Mutating a nanobody against a bacterial YraN family protein

The target is a bacterial YraN family protein: MNRTQKGKLIEKKAQDIIAQEGYWIEKARCAKYQAQDLFGCWDLVAVGKKEILFIQVSSERFSSRSRSDQERMFAFPRPPHTSKEYWRWNEKSNKFEITTI

The starting nanobody, numbered sequentially along its chain, is: QVQLVESGGGLVQAGGSLRLSCAASGSISSFSPLGWYRQAPGKQRELVATIYGILLVRYADSVKGRFTISRDNAKNTVYLQMNSLKPEDTAVYYCRHEPRRDGDGDDYWGQGTQVTVSS

Computed backbone of the complex, before any changes:
Amino acid sequence: MNRTQKGKLIEKKAQDIIAQEGYWIEKARCAKYQAQDLFGCWDLVAVGKKEILFIQVSSERFSSRSRSDQERMFAFPRPPHTSKEYWRWNEKSNKFEITTI
Amino acid sequence: QVQLVESGGGLVQAGGSLRLSCAASGSISSFSPLGWYRQAPGKQRELVATIYGILLVRYADSVKGRFTISRDNAKNTVYLQMNSLKPEDTAVYYCRHEPRRDGDGDDYWGQGTQVTVSS
């Protein structure tokens, strides 16, 4: 399985977890020339009864991303009742590790 | 109503390992977060690790790579495997059951188990 196929599977796993919790989900779309993260940062936005989640999903550790990527996620605003989360899939443990940004 | 009972604490040398267990009695959802918090003397209680269901985990930065949380839903038990222990890991470790992230539910704490890491 190539890296693109693994990335899509991991994003699907994250979507399924969040949907099981009852959130309304919007995901980044793959358009012909505009397949980009939401606001340049996030794979998913999940709206729940109590909070809104901005989620980036990856197999990379957050610390391994470029400094500019990290800085963009940190700079993204976090109003009350929102959380910015990085979900790293760890193949060794078969679990997502969450980091709050 | 849920009761949480921690075990596995004790005295260990730096570099050593311990495995904490927390058995939950009563009815718990497999989606409710279960986790470990710790409190050292004179400090605020801090998160160590939480598991949401079985696939989603969170760790404090200070324990990443050294501690592993896991859950056995058949036994209603959550575990914390603590490796490469340091004196700064010395604390009372509490098991916690939290409400589901976007749901209702009650917050339960265990009584705590002492972990002491000697240099």

All structures and outcomes here are computed rather than measured, with changes in binding reflecting how a structure prediction model rates each interface.

The first mutant is R101→Y, in the nanobody's CDR3 loop. The arginine forms salt bridges with target E51 and E85 and lies against L53. Predicted binding is much weaker, and the model cannot place the mutant reliably. A neutral tyrosine probably cannot replace a positive charge beside these glutamates.

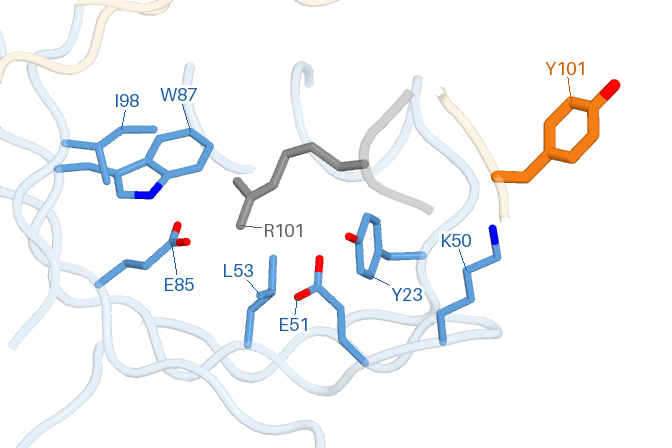
R101→Y overlaid on the earlier pose near target E51, L53 and E85, with the old side chain gray, the new one orange and target residues blue. Here and below, any dashes link polar atoms that lie close in one sampled model; some don't hold up in repeat predictions, and the text doesn't count them.

D104→Y, also in CDR3, replaces an aspartate that only grazes target K50. This mutant ranks far lower than the starting design and has no dependable pose. So light a contact hardly explains the drop, though a negative charge may be useful near the lysine.

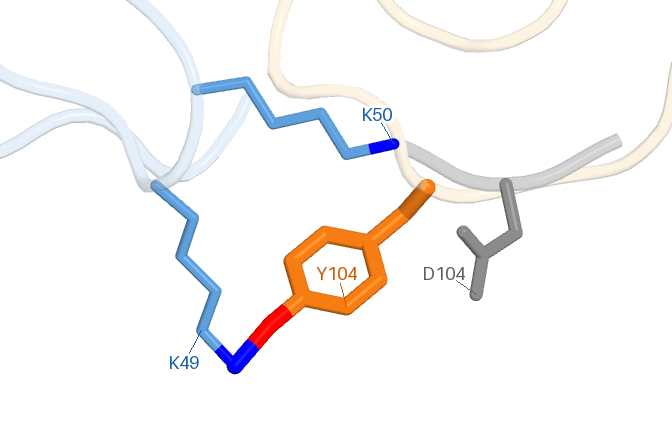
D104→Y with target K49 and K50.

F31→L in CDR1 comes paired with G103→A in CDR3. The phenylalanine brushes target Q20 and E21, while the glycine's backbone hydrogen-bonds to K50. The modelled interface improves, making this the best design so far, and both mutations carry forward. L31 now rests against Q20, and A103 keeps the backbone bond. Leucine may fit the target helix better, or alanine may steady the loop, but their effects cannot be separated.

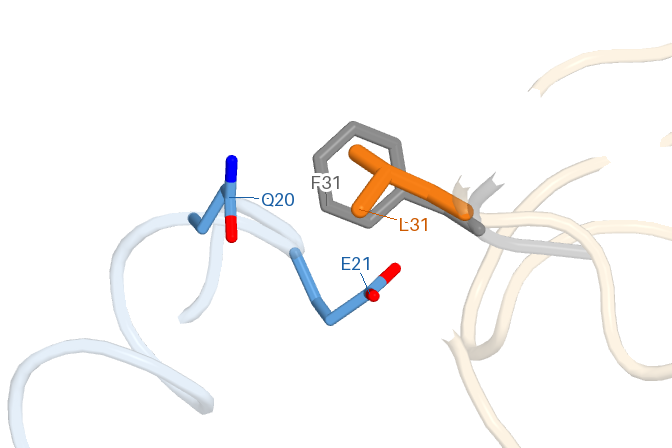
F31→L with target Q20 and E21.

The next mutant combines V57→I in CDR2 with the reversal A103→G. The valine touches target K95 and E97 and pairs its backbone with F96 and I98; the alanine bonds to K50. It is a much poorer predicted binder. The backbone bonds all survive, but I57 loses contact with E97. Isoleucine may sit awkwardly along this strand, although the return to glycine could contribute.

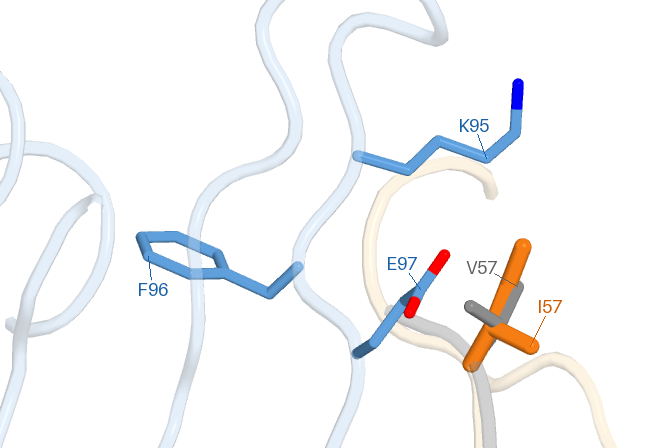
V57→I with target K95, F96 and E97.

L56→I and D102→G alter CDR2 and CDR3 together. The leucine nestles against target W87, F96 and I98. The aspartate lies against Y23 and the G48–K50 loop, hydrogen-bonding to the backbone of K49, K50 and E51 despite the like charge of E51. The pair is computed to be strongly unfavorable, with no reliable pose. Disturbed hydrophobic packing, lost hydrogen bonds or both could be responsible.

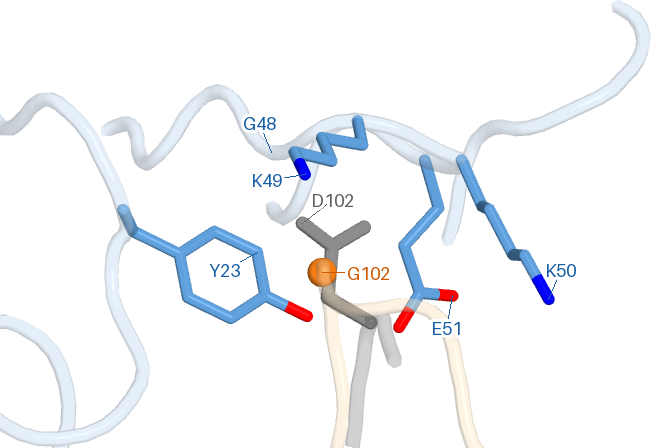
D102→G with target Y23 and the G48–E51 loop.

D102→V changes only the aspartate that grips this target loop. The modelled interface deteriorates sharply, and no convincing placement emerges. Valine is similar in size but its side chain cannot accept hydrogen bonds, suggesting that the carboxylate's bonds to the target backbone outweigh any repulsion from E51.

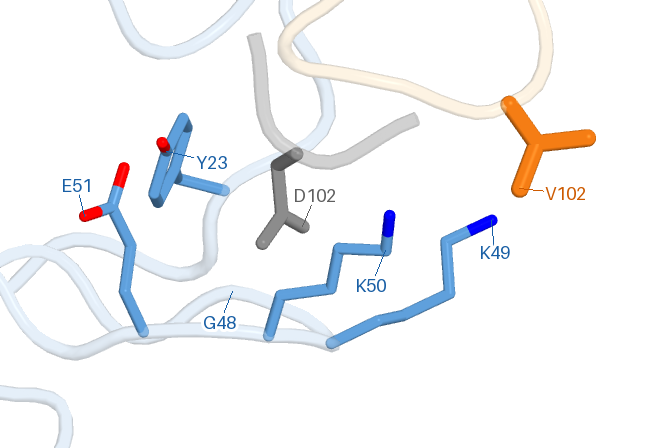
D102→V overlaid on the earlier pose, with target Y23 and G48–E51.

L31→T is combined with L56→I, replacing the leucine on target Q20 and the one against W87, F96 and I98. The mutant ranks lower than the best design so far. T31 makes no lasting contact, and I56 trades F96 for target I17. Elsewhere, nanobody L55 gains contact with target W89, while nanobody R100 loses a salt bridge to target E21. Either mutation may cause this rearrangement. Since L56→I permits a pose here, D102→G probably contributed to the larger drop when they were paired.

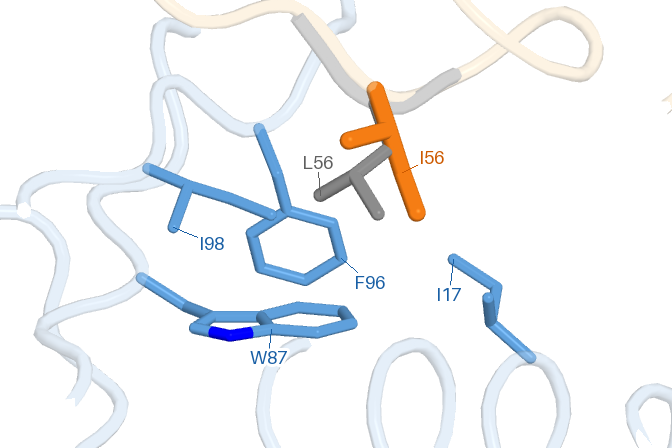
L56→I with target I17, W87, F96 and I98.

V57→I returns alongside D102→Y, changing the valine on the target's K95–I98 strand and the aspartate bonded to the K49–E51 backbone. Predicted binding is far weaker, and the pose is uncertain. A bulky ring seems unlikely to reproduce the aspartate's bonds, though the isoleucine may share the blame.

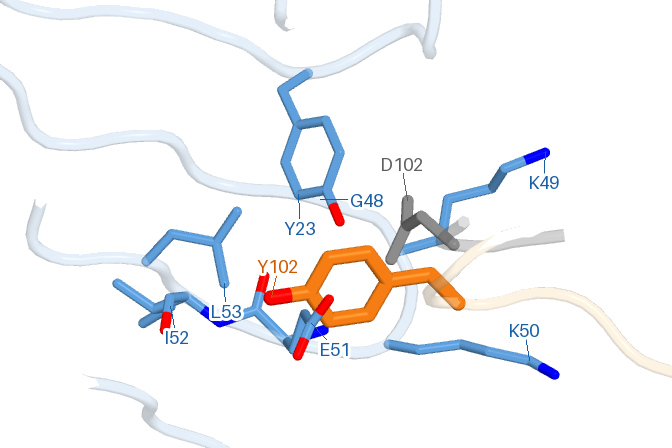
D102→Y overlaid on the earlier pose, with target Y23 and G48–L53.

A103→M lengthens the CDR3 residue whose backbone bonds to target K50. The change is computed to be unfavorable. M103 loses that bond and only skims the lysine. Glycine and alanine both support the bond, so a long side chain may push the loop out of position.

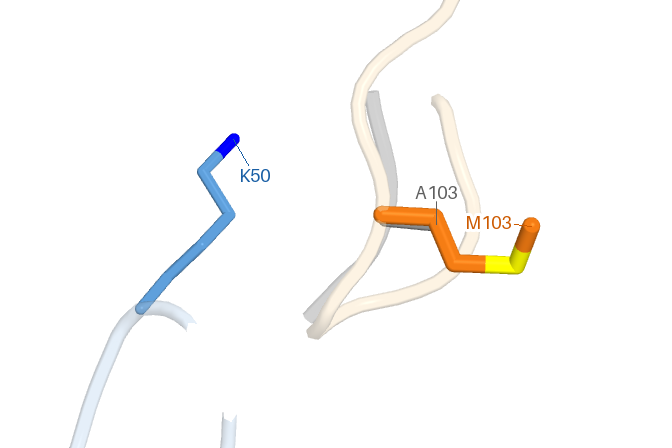
A103→M with target K50.

V57→E and R101→L replace the valine beside target K95 and E97 and the arginine bridging E51 and E85. The result is a far poorer predicted binder that the model cannot position with confidence. Leucine cannot form salt bridges, and the new glutamate might be repelled by E97; either could matter.

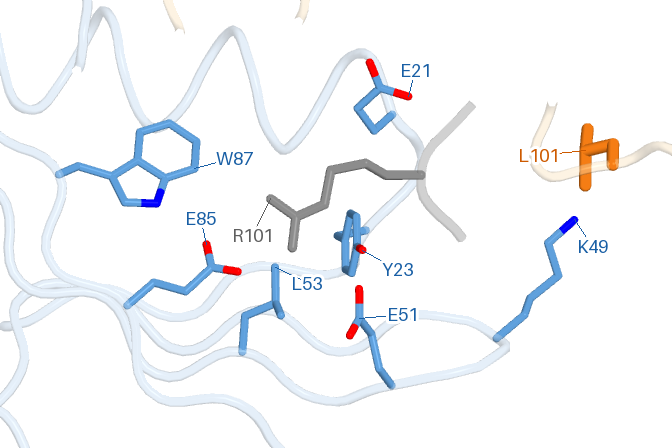
R101→L overlaid on the earlier pose, with target residues including E51, L53 and E85.

Y52→F in CDR2 is paired with D104→Y. The tyrosine leans on target I98, and in the best design so far the aspartate forms a salt bridge with K50. The modelled interface deteriorates greatly, leaving no trustworthy pose. D104→Y was already damaging alone in the starting design and may account for this, so little can be said about removing the hydroxyl of Y52.

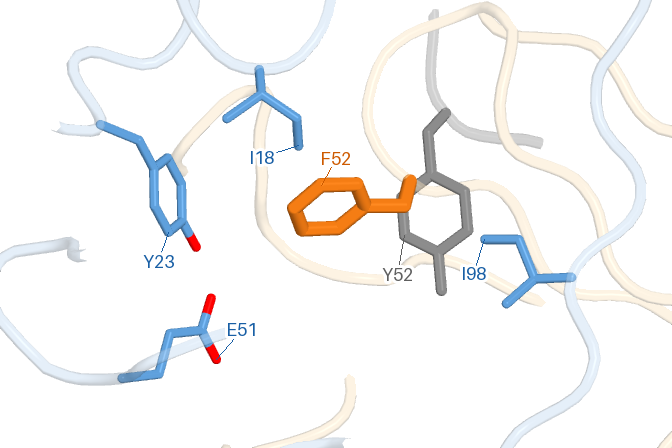
Y52→F with target I18, Y23, E51 and I98.

R101→E reverses the charge facing target E51 and E85. This mutant ranks far lower, without a credible pose. Repulsion among the glutamates is plausible, but neutral tyrosine also fared badly, so losing the positive charge is the simpler shared explanation.

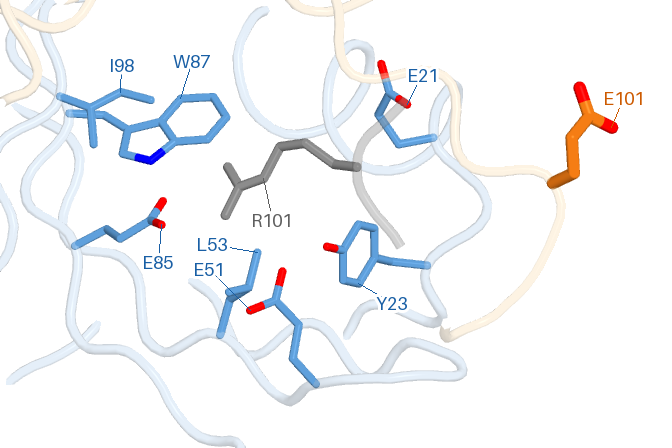
R101→E overlaid on the earlier pose, with target residues including E51 and E85.

I54→Y and R58→Y put aromatic rings into CDR2. The isoleucine scarcely reaches target K95, whereas the arginine forms a salt bridge with E85, lies on I98 and hydrogen-bonds to T100. Predicted binding is much weaker, and the placement is unreliable. Losing the arginine's polar contacts is a likely cause, but added bulk at position 54 cannot be excluded.

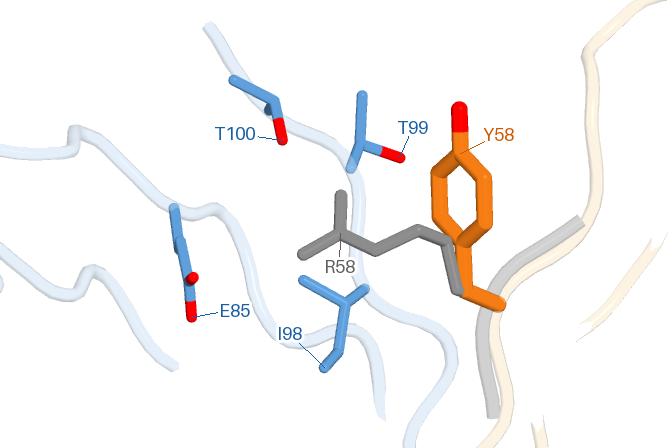
R58→Y overlaid on the earlier pose, with target E85, I98, T99 and T100.

I54→L swaps the residue at the fringe of target K95 for its isomer. This is a better predicted binder and becomes the best design so far, so L54 is retained. The leucine is just as marginal a contact, leaving the gain unexplained by the interface. Moving the side chain's branch away from the backbone might help CDR2 adopt its shape.

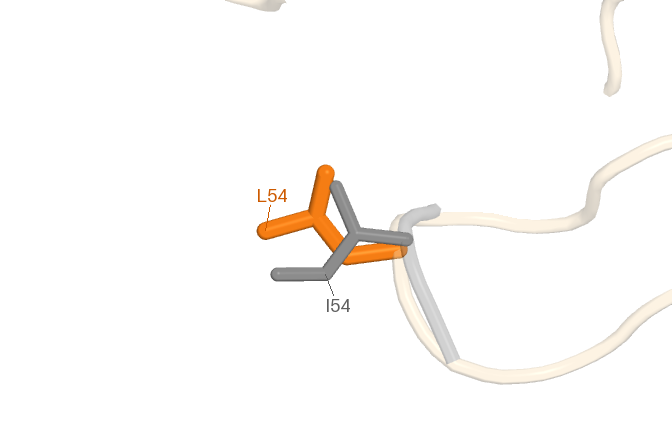
I54→L, with no target residue close enough to be drawn.

V57→R and D102→L replace the valine paired with the target strand and the aspartate holding the K49–E51 backbone. Together they are computed to be highly unfavorable, and no dependable pose results. Leucine, like valine at 102, lacks a side-chain hydrogen-bond acceptor, which may be enough to mask whatever R57 does.

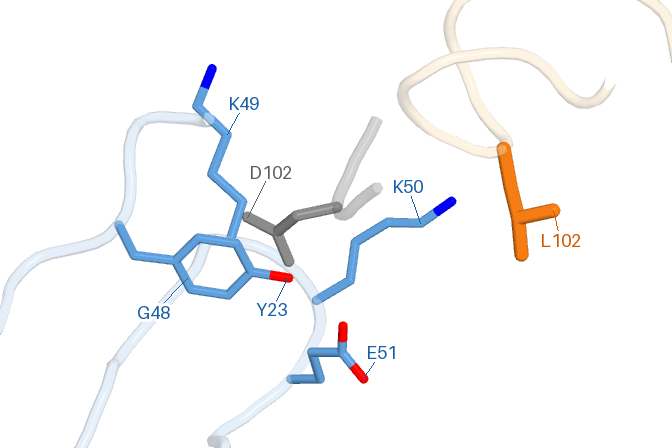
D102→L overlaid on the earlier pose, with target Y23 and G48–E51.

L56→M and R58→L change the leucine against target W87, F96 and I98 and the arginine reaching E85, I98 and T100. The mutant ranks far below the best design so far. M56 exchanges F96 for I17, as isoleucine did. L58 still touches I98 but loses the salt bridge and hydrogen bond, while nanobody R101 gains contact with target L53. Hydrophobic contact apparently does not make up for these losses, though neither mutation is isolated.

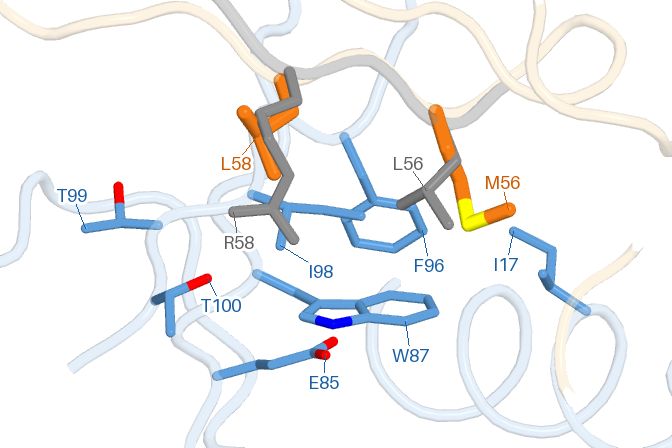
L56→M and R58→L with target residues including I17, E85, W87, F96, I98 and T100.

The best design overall carries F31→L, I54→L and G103→A. It is a far better predicted binder than the start, and its modelled interface is moderately confident.

Its sequence is: QVQLVESGGGLVQAGGSLRLSCAASGSISSLSPLGWYRQAPGKQRELVATIYGLLLVRYADSVKGRFTISRDNAKNTVYLQMNSLKPEDTAVYYCRHEPRRDADGDDYWGQGTQVTVSS

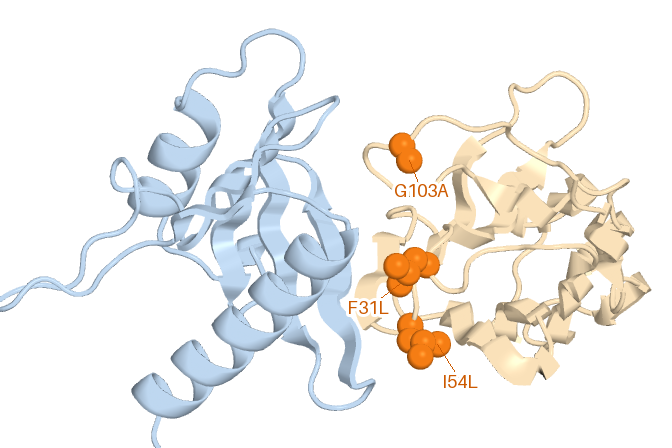
The final complex, with the target pale blue, the nanobody pale orange and side chains that differ from the start as orange spheres.

Against this target, the predictions favor a CDR2 that pairs its backbone with target F96 and I98 through L55 and V57, with L56 covering W87, F96 and I98 and R58 reaching E85 and T100. Replacements at 56, 57 and 58 all came in lower-ranking double mutants, so keeping these residues is prudent, though their individual importance is uncertain.

The clearest predicted preferences are in CDR3: arginine at 101 for target E51 and E85, aspartate at 102 for the K49–E51 backbone, a small residue at 103, and aspartate at 104 beside K50. R100 adds a salt bridge to target E21, but was never mutated. At the edges, the predictions favor leucine at 54 and, together with A103, leucine at 31 against target Q20. They argue against lengthening the side chain at 103 or trading the interface's charged residues for hydrophobic or aromatic ones.